Nanobody swaps against a putative viral RNA binding domain

The site on this target, a putative RNA binding domain protein from a viral metagenome, posed a mixed chemical problem. A binder had to cover a helical face rich in alanine and other nonpolar residues while accommodating nearby glutamates and the polar backbone of neighboring loops. All structures and binding effects here came from evaluating modelled interfaces, and none were measured.

Target sequence: MSSLTNIDSFLYKEATNVLSVTYHSGSIWDYHPVNPETYAALIASESLVRSIHSALRAGTVVGIKKLKDS

Starting nanobody, numbered sequentially along the chain: EVQLQASGGGFVQPGGSLRLSCAASGAISNILVQGWFRQAPGKEREFVSAIIDDGEVRHYYADSVKGRFTISRDNSKNTVYLQMNSLRAEDTATYYCAWRERYRRSSSSLYWGQGTQVTVSS

Predicted structure:
């Protein structure tokens, strides 16, 4: 199974329920809504990338690509 | 290399309490997640609780256990605890602990302990 990007780092903003992920490619994506329970399950999962993709396909979160300047 | 040992399970009546422990037997640093999961017969493994240090240490709980379970840790003993109060029949499951290292260039090790059985029955 191929992954288009690998995760380099992430930042969770609990107040806004946003999970920002920086991929090894340099792309930064915001995923929302990610409530605290979902965040904990995602980062404790076997593969964060696959878990994010599953949530996107299920329609429980949406992703928005950001510009590269934190 | 790193092994986690979960313990503290047992048989308890509804309304009772148990305290689970998860101890690491190897050196592990830069820990992102120290969590508990459970799996009942015929069901998928589900998230229970975690301590996450992603720049700020926070405690997380599944909705089904909020107010009844408390996660804590003792860094000097490389041990995480799950205090389970007001136990119900639906809490019956094998409980697993899992620890995850911080991500570094798309690499992050995840360690699982062997399960410890919790049975809540009259």
């Amino acid at each position: 199974m191929s992954s288009l990007t690998n995760i380099d780092s992430f930042l969770y903003k609990e107040a806004t329920n946003v999970l920002s992920v920086t991929y090894h490619s340099g792309s930064i994506w915001d995923y929302h809504p990610v409530n605290p329970e979902t965040y904990a399950a995602l980062i404790a999962s076997e593969s964060l990338v696959r878990s994010i993709h599953s949530a996107l396909r299920a329609g429980t979160v949406v992703g928005i690509k950001k510009l590269k300047d934190s | 290399e790193v092994q986690l040992q979960a313990s503290g399970g047992g048989f308890v009546q509804p309304g009772g309490s148990l305290r689970l422990s998860c101890a690491a037997s190897g050196a592990i640093s830069n820990i992102l997640v120290q969590g508990w999961f459970r799996q009942a017969p015929g069901k998928e493994r589900e998230f229970v609780s975690a301590i996450i240090d992603d720049g700020e240490v926070r405690h997380y709980y599944a909705d089904s256990v909020k107010g009844r379970f408390t996660i804590s840790r003792d860094n000097s003993k490389n041990t995480v605890y799950l205090q389970m109060n007001s136990l119900r029949a639906e809490d019956t499951a094998t409980y697993y602990c899992a620890w995850r290292e911080r991500y570094r260039r798309s690499s992050s090790s995840l360690y699982w302990g062997q399960g410890t059985q919790v049975t809540v029955s009259s």

At the start, the nanobody's L32, V33, F37, F47, I52 and Y60 covered target F10 and the helix from P36 to A44. Each mutant was made from the best design so far, called the template, and compared with it. All swap positions refer to the nanobody.

The first mutant combined I to F at position 52 with R to V at position 58, both in CDR2, and its predicted affinity was much lower. I52 had rested on target Y39, A40 and I43, and R58 had formed a salt bridge with target E14. The mutant could not be placed reliably, so crowding by the ring and loss of the charge pair both remained possible causes.

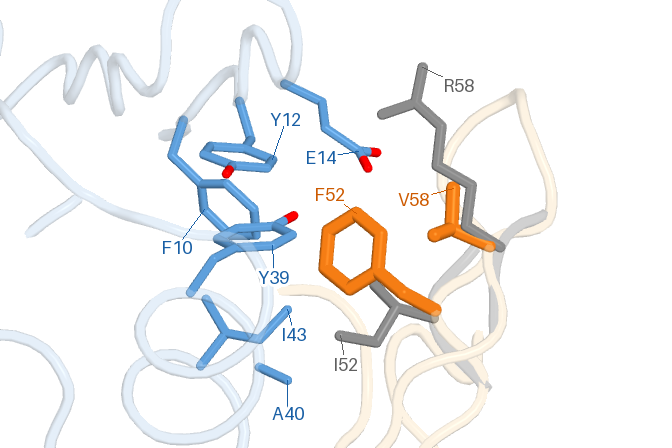
I to F at 52 and R to V at 58, overlaid on the template's pose near target E14, Y39, A40 and I43, with old side chains gray, new ones orange and target residues blue. Dashes in these pictures mark polar contacts in a single prediction; only those that persist from model to model count as bonds in the text.

S to F at position 107, in CDR3, left predicted affinity about unchanged. The serine had made no steady contact, whereas the ring reached target T5, I7, F10 and L48. However, the nanobody's Y103 lost F10 and L48, suggesting that one aromatic group had merely replaced another. The template was kept.

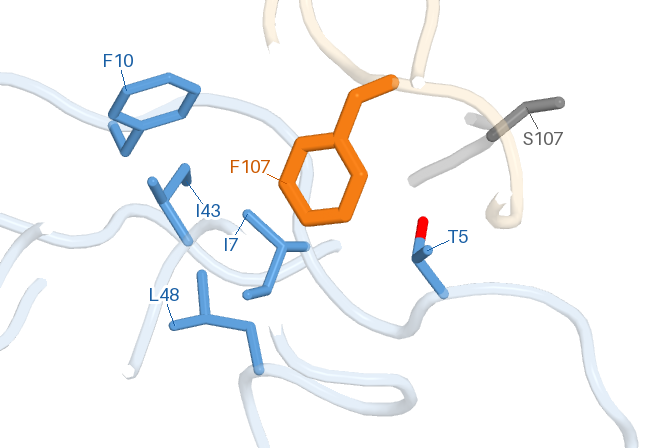
S to F at 107, with the template overlaid on the new pose, near target T5, I7, F10 and L48.

D to N at position 54, in CDR2, with L to M at position 110, in CDR3, came out ahead in the prediction and became the template. D54 had hydrogen bonded to target Y39, while N54 lay against target F10 and bonded to its backbone. Residue 110 shifted from target E46 to A44 and S45. An amide can donate a hydrogen bond and sheds a negative charge near an acidic site, but neither swap was tested alone.

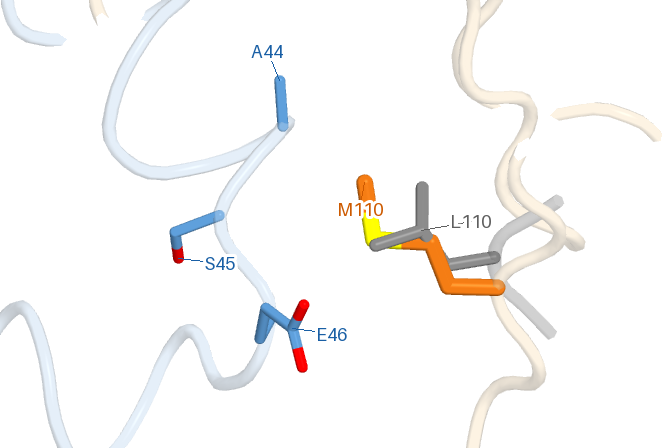
L to M at 110 beside target A44, S45 and E46.

R to A at position 58 with R to N at position 100 was far inferior by the score. Besides the salt bridge to target E14, this removed the CDR3 arginine that had hydrogen bonded to the backbone of target I43, S45 and E46. Carbonyls at the end of a helix suit a positive donor, and asparagine is short and neutral. No dependable pose emerged, and the loss could not be assigned to either swap.

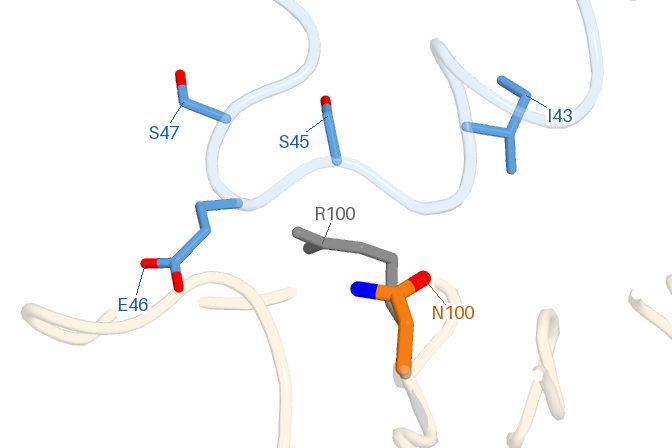
R to N at 100, overlaid on the template's pose, near target I43, S45 and E46.

I to D at position 52 with R to K at position 100 was expected to reduce affinity sharply, and the binding mode was uncertain. Aspartate brought a charge where isoleucine had covered target Y39, A40 and I43, a plausible penalty. Lysine kept the positive charge at 100 with fewer hydrogen bond donors, and its own effect could not be read from this pair.

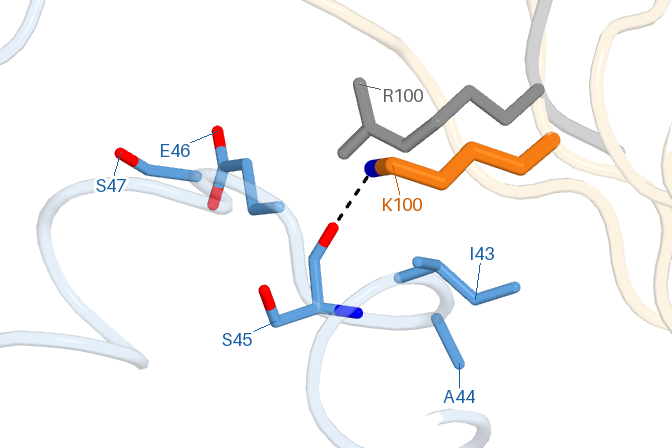
R to K at 100 near target I43, S45 and E46.

S to L at position 106 with S to T at position 107 was roughly level in the prediction and was not adopted. S106 had touched target N6 and H24 and bonded to the backbone of I7, which S107 had grazed. Neither replacement held a contact, and the nanobody's Y103 lost target I7, F10 and L48. The contacts did not explain why this cost so little.

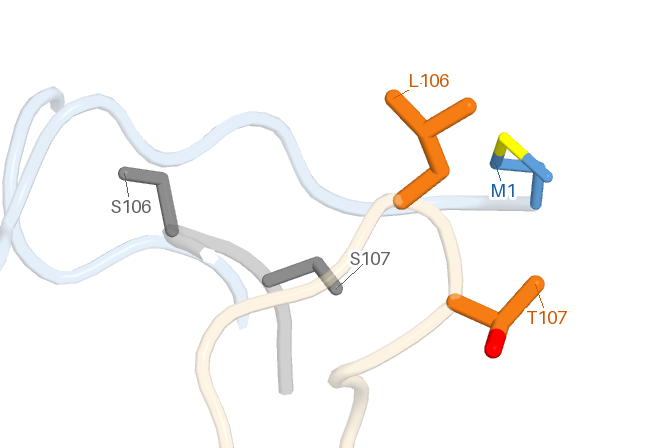
S to L at 106 and S to T at 107, with the template overlaid on the new pose and target M1 drawn.

With R to Q at position 100 alone, predicted affinity was far lower and no convincing pose was found. Glutamine can donate hydrogen bonds, but it is shorter than arginine and uncharged. The target backbone at I43, S45 and E46 therefore seemed to need a long, positive partner.

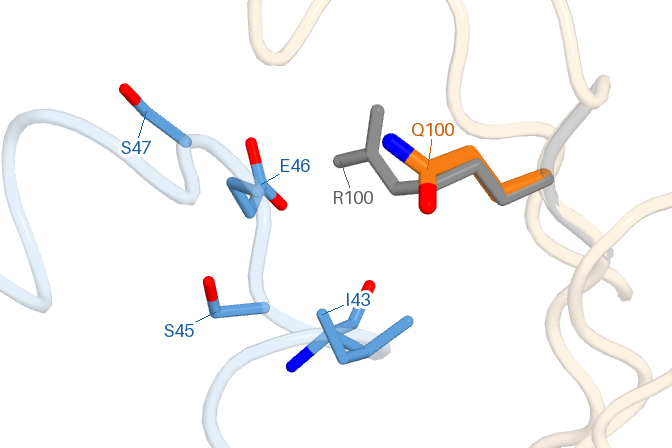
R to Q at 100, overlaid on the template's pose, near target I43, S45 and E46.

Y to H at position 103 with S to V at position 106 made little difference to the score, and the template stayed. Histidine kept none of the tyrosine's contacts with target I7, F10 and L48. Valine gave up the serine's contacts and only brushed target T5. Again, the tolerance was not evident from the contacts.

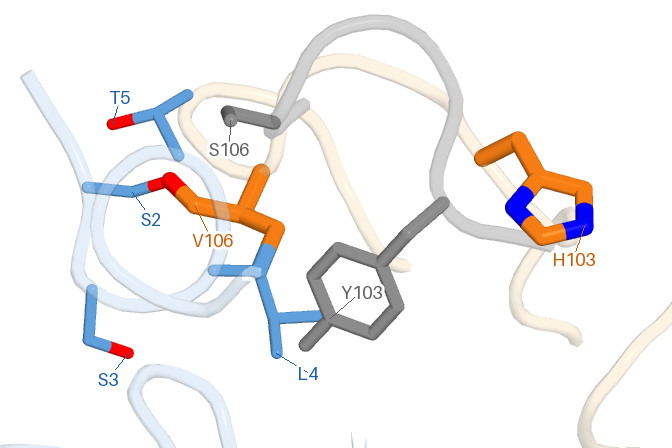
Y to H at 103 and S to V at 106, with the template overlaid on the new pose, near target S2 to T5.

R to Y at position 58 with Y to V at position 103 came out far behind in the prediction, without a trustworthy pose. Tyrosine could not replace the charge pair with target E14, and valine was probably too short to span target I7, F10 and L48. Every mutant lacking R58 had fared badly, though each carried a second swap.

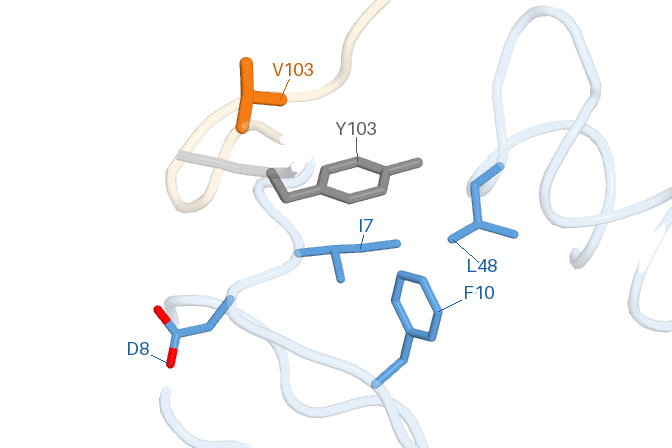
Y to V at 103 near target I7, F10 and L48.

L to M at position 32, in CDR1, with N to F at position 54 was much inferior by the score. L32 had sat against target F10 and I43, and N54 had bonded to the backbone of F10. A phenyl side chain cannot make that bond and may have crowded the spot, but the model settled on no clear arrangement to confirm this.

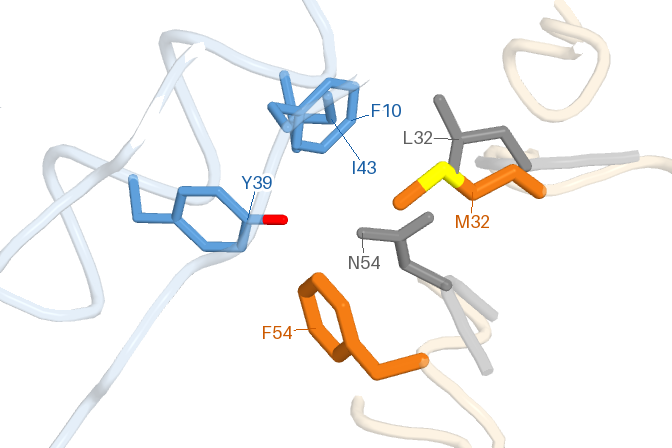
L to M at 32 and N to F at 54 near target F10, Y39 and I43.

S to G at position 106 was expected to enhance affinity and was carried forward. Serine had touched target N6 and H24 and bonded to the backbone of I7. Glycine made backbone-to-backbone hydrogen bonds with target T5, N6 and I7, and further bonds to T5 and D8. Removing the side chain probably let CDR3 bend and lie closer to this loop.

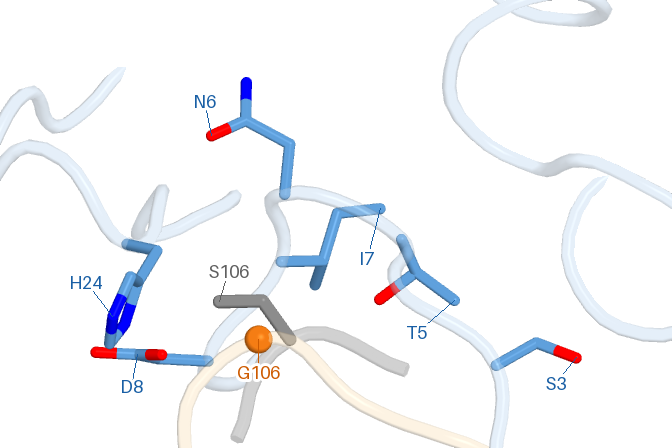
S to G at 106 beside target T5, N6, I7 and D8.

For S to L at position 108, predicted affinity was much lower. The serine's backbone had paired with that of target S3, whereas leucine leaned on target L48. The nanobody's Y103 lost F10 and L48, and its F47 lost target A44. The new hydrophobic contact apparently came at the expense of better ones.

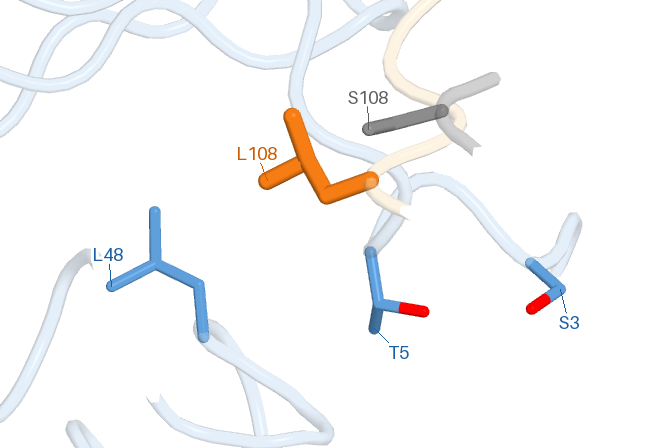
S to L at 108 near target S3, T5 and L48.

Y to D at position 111, in CDR3, fell far behind in the prediction, although neither residue had a lasting contact with the target. Elsewhere, the nanobody's F47 lost target A44, and G106 lost its bond to target D8. The tyrosine may have supported the loop's shape, or the added charge may have been unwelcome near an acidic surface.

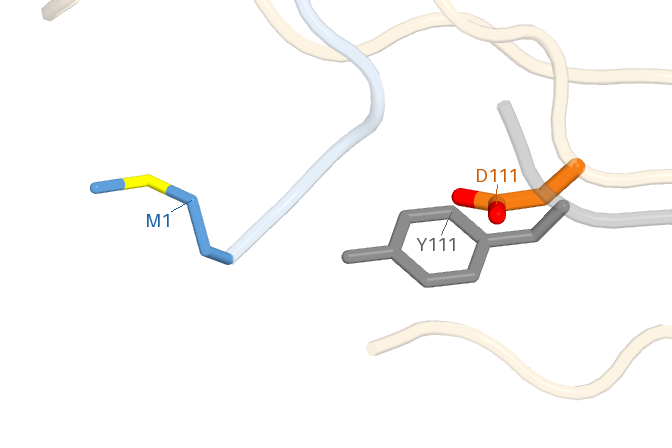
Y to D at 111, with target M1 drawn.

Y to V at position 103 with G to D at position 106 was expected to reduce affinity greatly. Tyrosine had covered target T5, I7, F10 and L48, but valine only skimmed I7 and D8. Aspartate lost the glycine's backbone bonds and scarcely reached target N6. Either loss could have contributed.

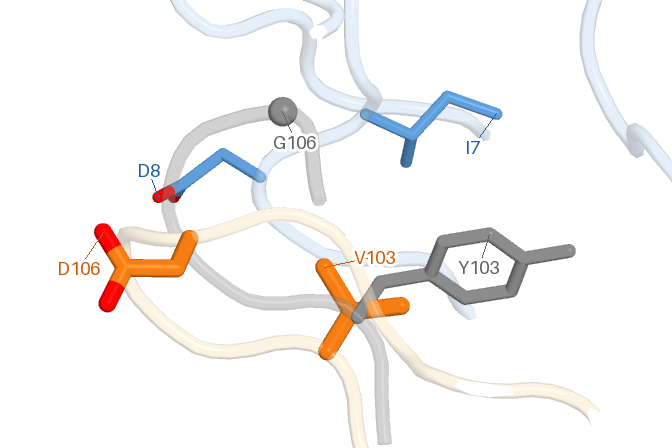
Y to V at 103 and G to D at 106, with the template overlaid on the new pose, near target I7 and D8.

R to K at position 100, now on its own, was superior by the score and became the template. In the preceding template, arginine had bonded to the backbone of target S45 and E46; lysine bonded to that of I43 and S45. Its compact charged tip may have fitted the helix end better. This also pointed to D52 as the likelier problem in the earlier pair, although the template had changed since.

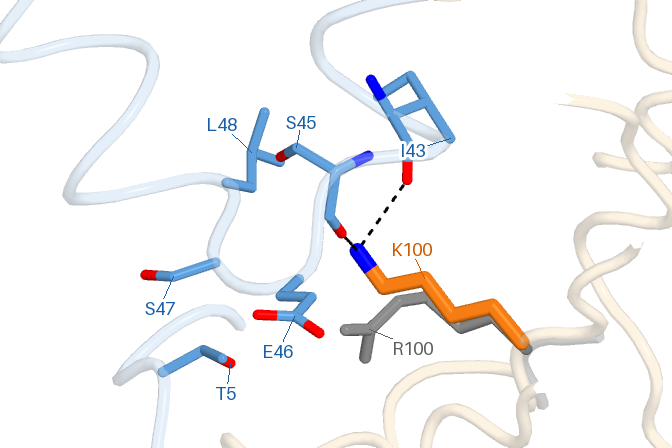
R to K at 100 beside target I43, S45 and E46.

Y to S at position 103 gave lower predicted affinity. The tyrosine had lain across target I7, F10 and L48, and serine made no stable contact. Covering this nonpolar patch seemed to help in this template, even though histidine had been tolerated in an earlier pair.

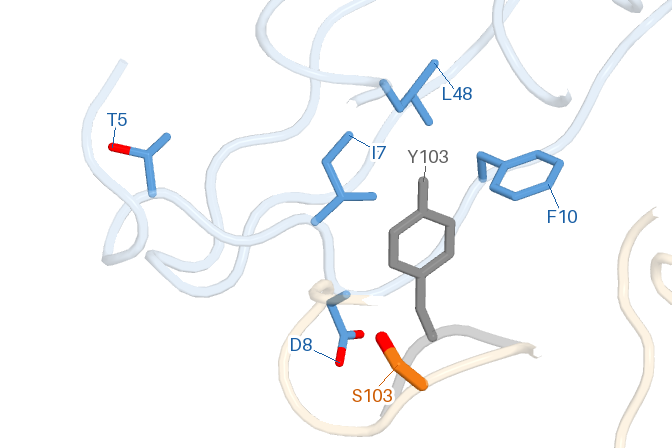
Y to S at 103 near target I7, F10 and L48.

S to R at position 107 with S to Y at position 108 came out ahead in the prediction and was kept. Both serines had made only glancing contacts around target T5. R107 lay along target S2, S3 and L4 and hydrogen bonded to S2. Y108 paired its backbone with target S3, rested on S3, T5 and E46, and bonded to the backbone of E46. Unlike with L108, the nanobody's Y103 stayed on its patch. The pair probably helped by tying down the target's N-terminus, but the shares could not be separated.

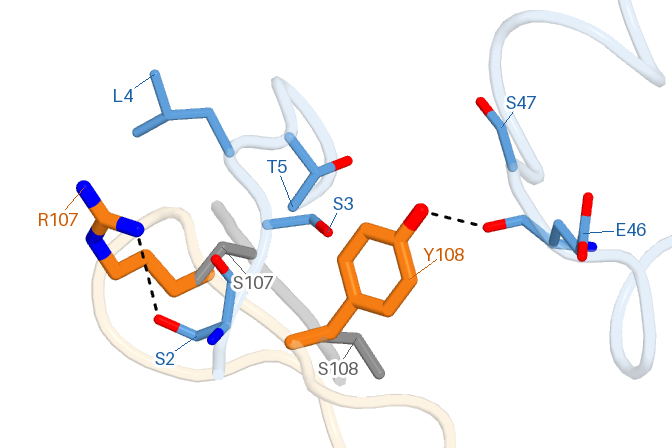
S to R at 107 and S to Y at 108 beside target S2 to T5 and E46.

That mutant was the best overall, with a confidently modelled interface and far higher predicted affinity than the start. It carried N54, K100, G106, R107, Y108 and M110.

Final sequence: EVQLQASGGGFVQPGGSLRLSCAASGAISNILVQGWFRQAPGKEREFVSAIIDNGEVRHYYADSVKGRFTISRDNSKNTVYLQMNSLRAEDTATYYCAWKERYRRGRYSMYWGQGTQVTVSS

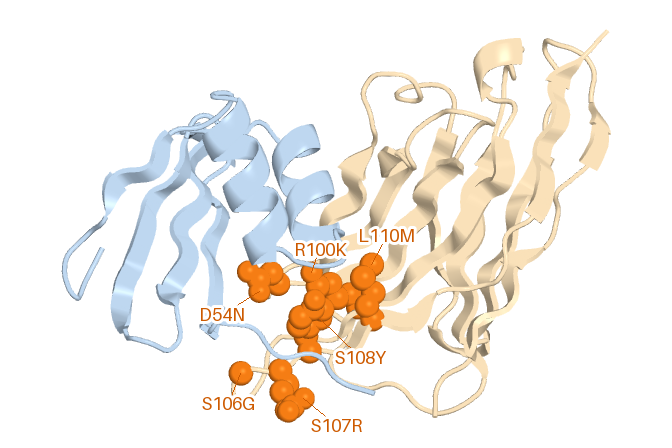
The final complex, with the target pale blue, the nanobody pale orange and side chains that differ from the start as orange spheres.

The predictions favored a nonpolar binder face over target F10 and the P36 to A44 helix, supplied by L32, V33, F37, F47, I52 and Y60. They favored a long, positive side chain at 100, preferably lysine, for the backbone at the helix end, and tyrosine at 103 over target I7, F10 and L48. Glycine suited 106, and R107 with Y108 suited the target's N-terminal loop. N54 and M110 were favored as a pair, and R58 opposite target E14 looked worth keeping, on evidence from double swaps only. The predictions argued against glutamine at 100, serine at 103, leucine at 108 and aspartate at 111 and, less directly, against aspartate or phenylalanine at 52, phenylalanine at 54 and valine at 103.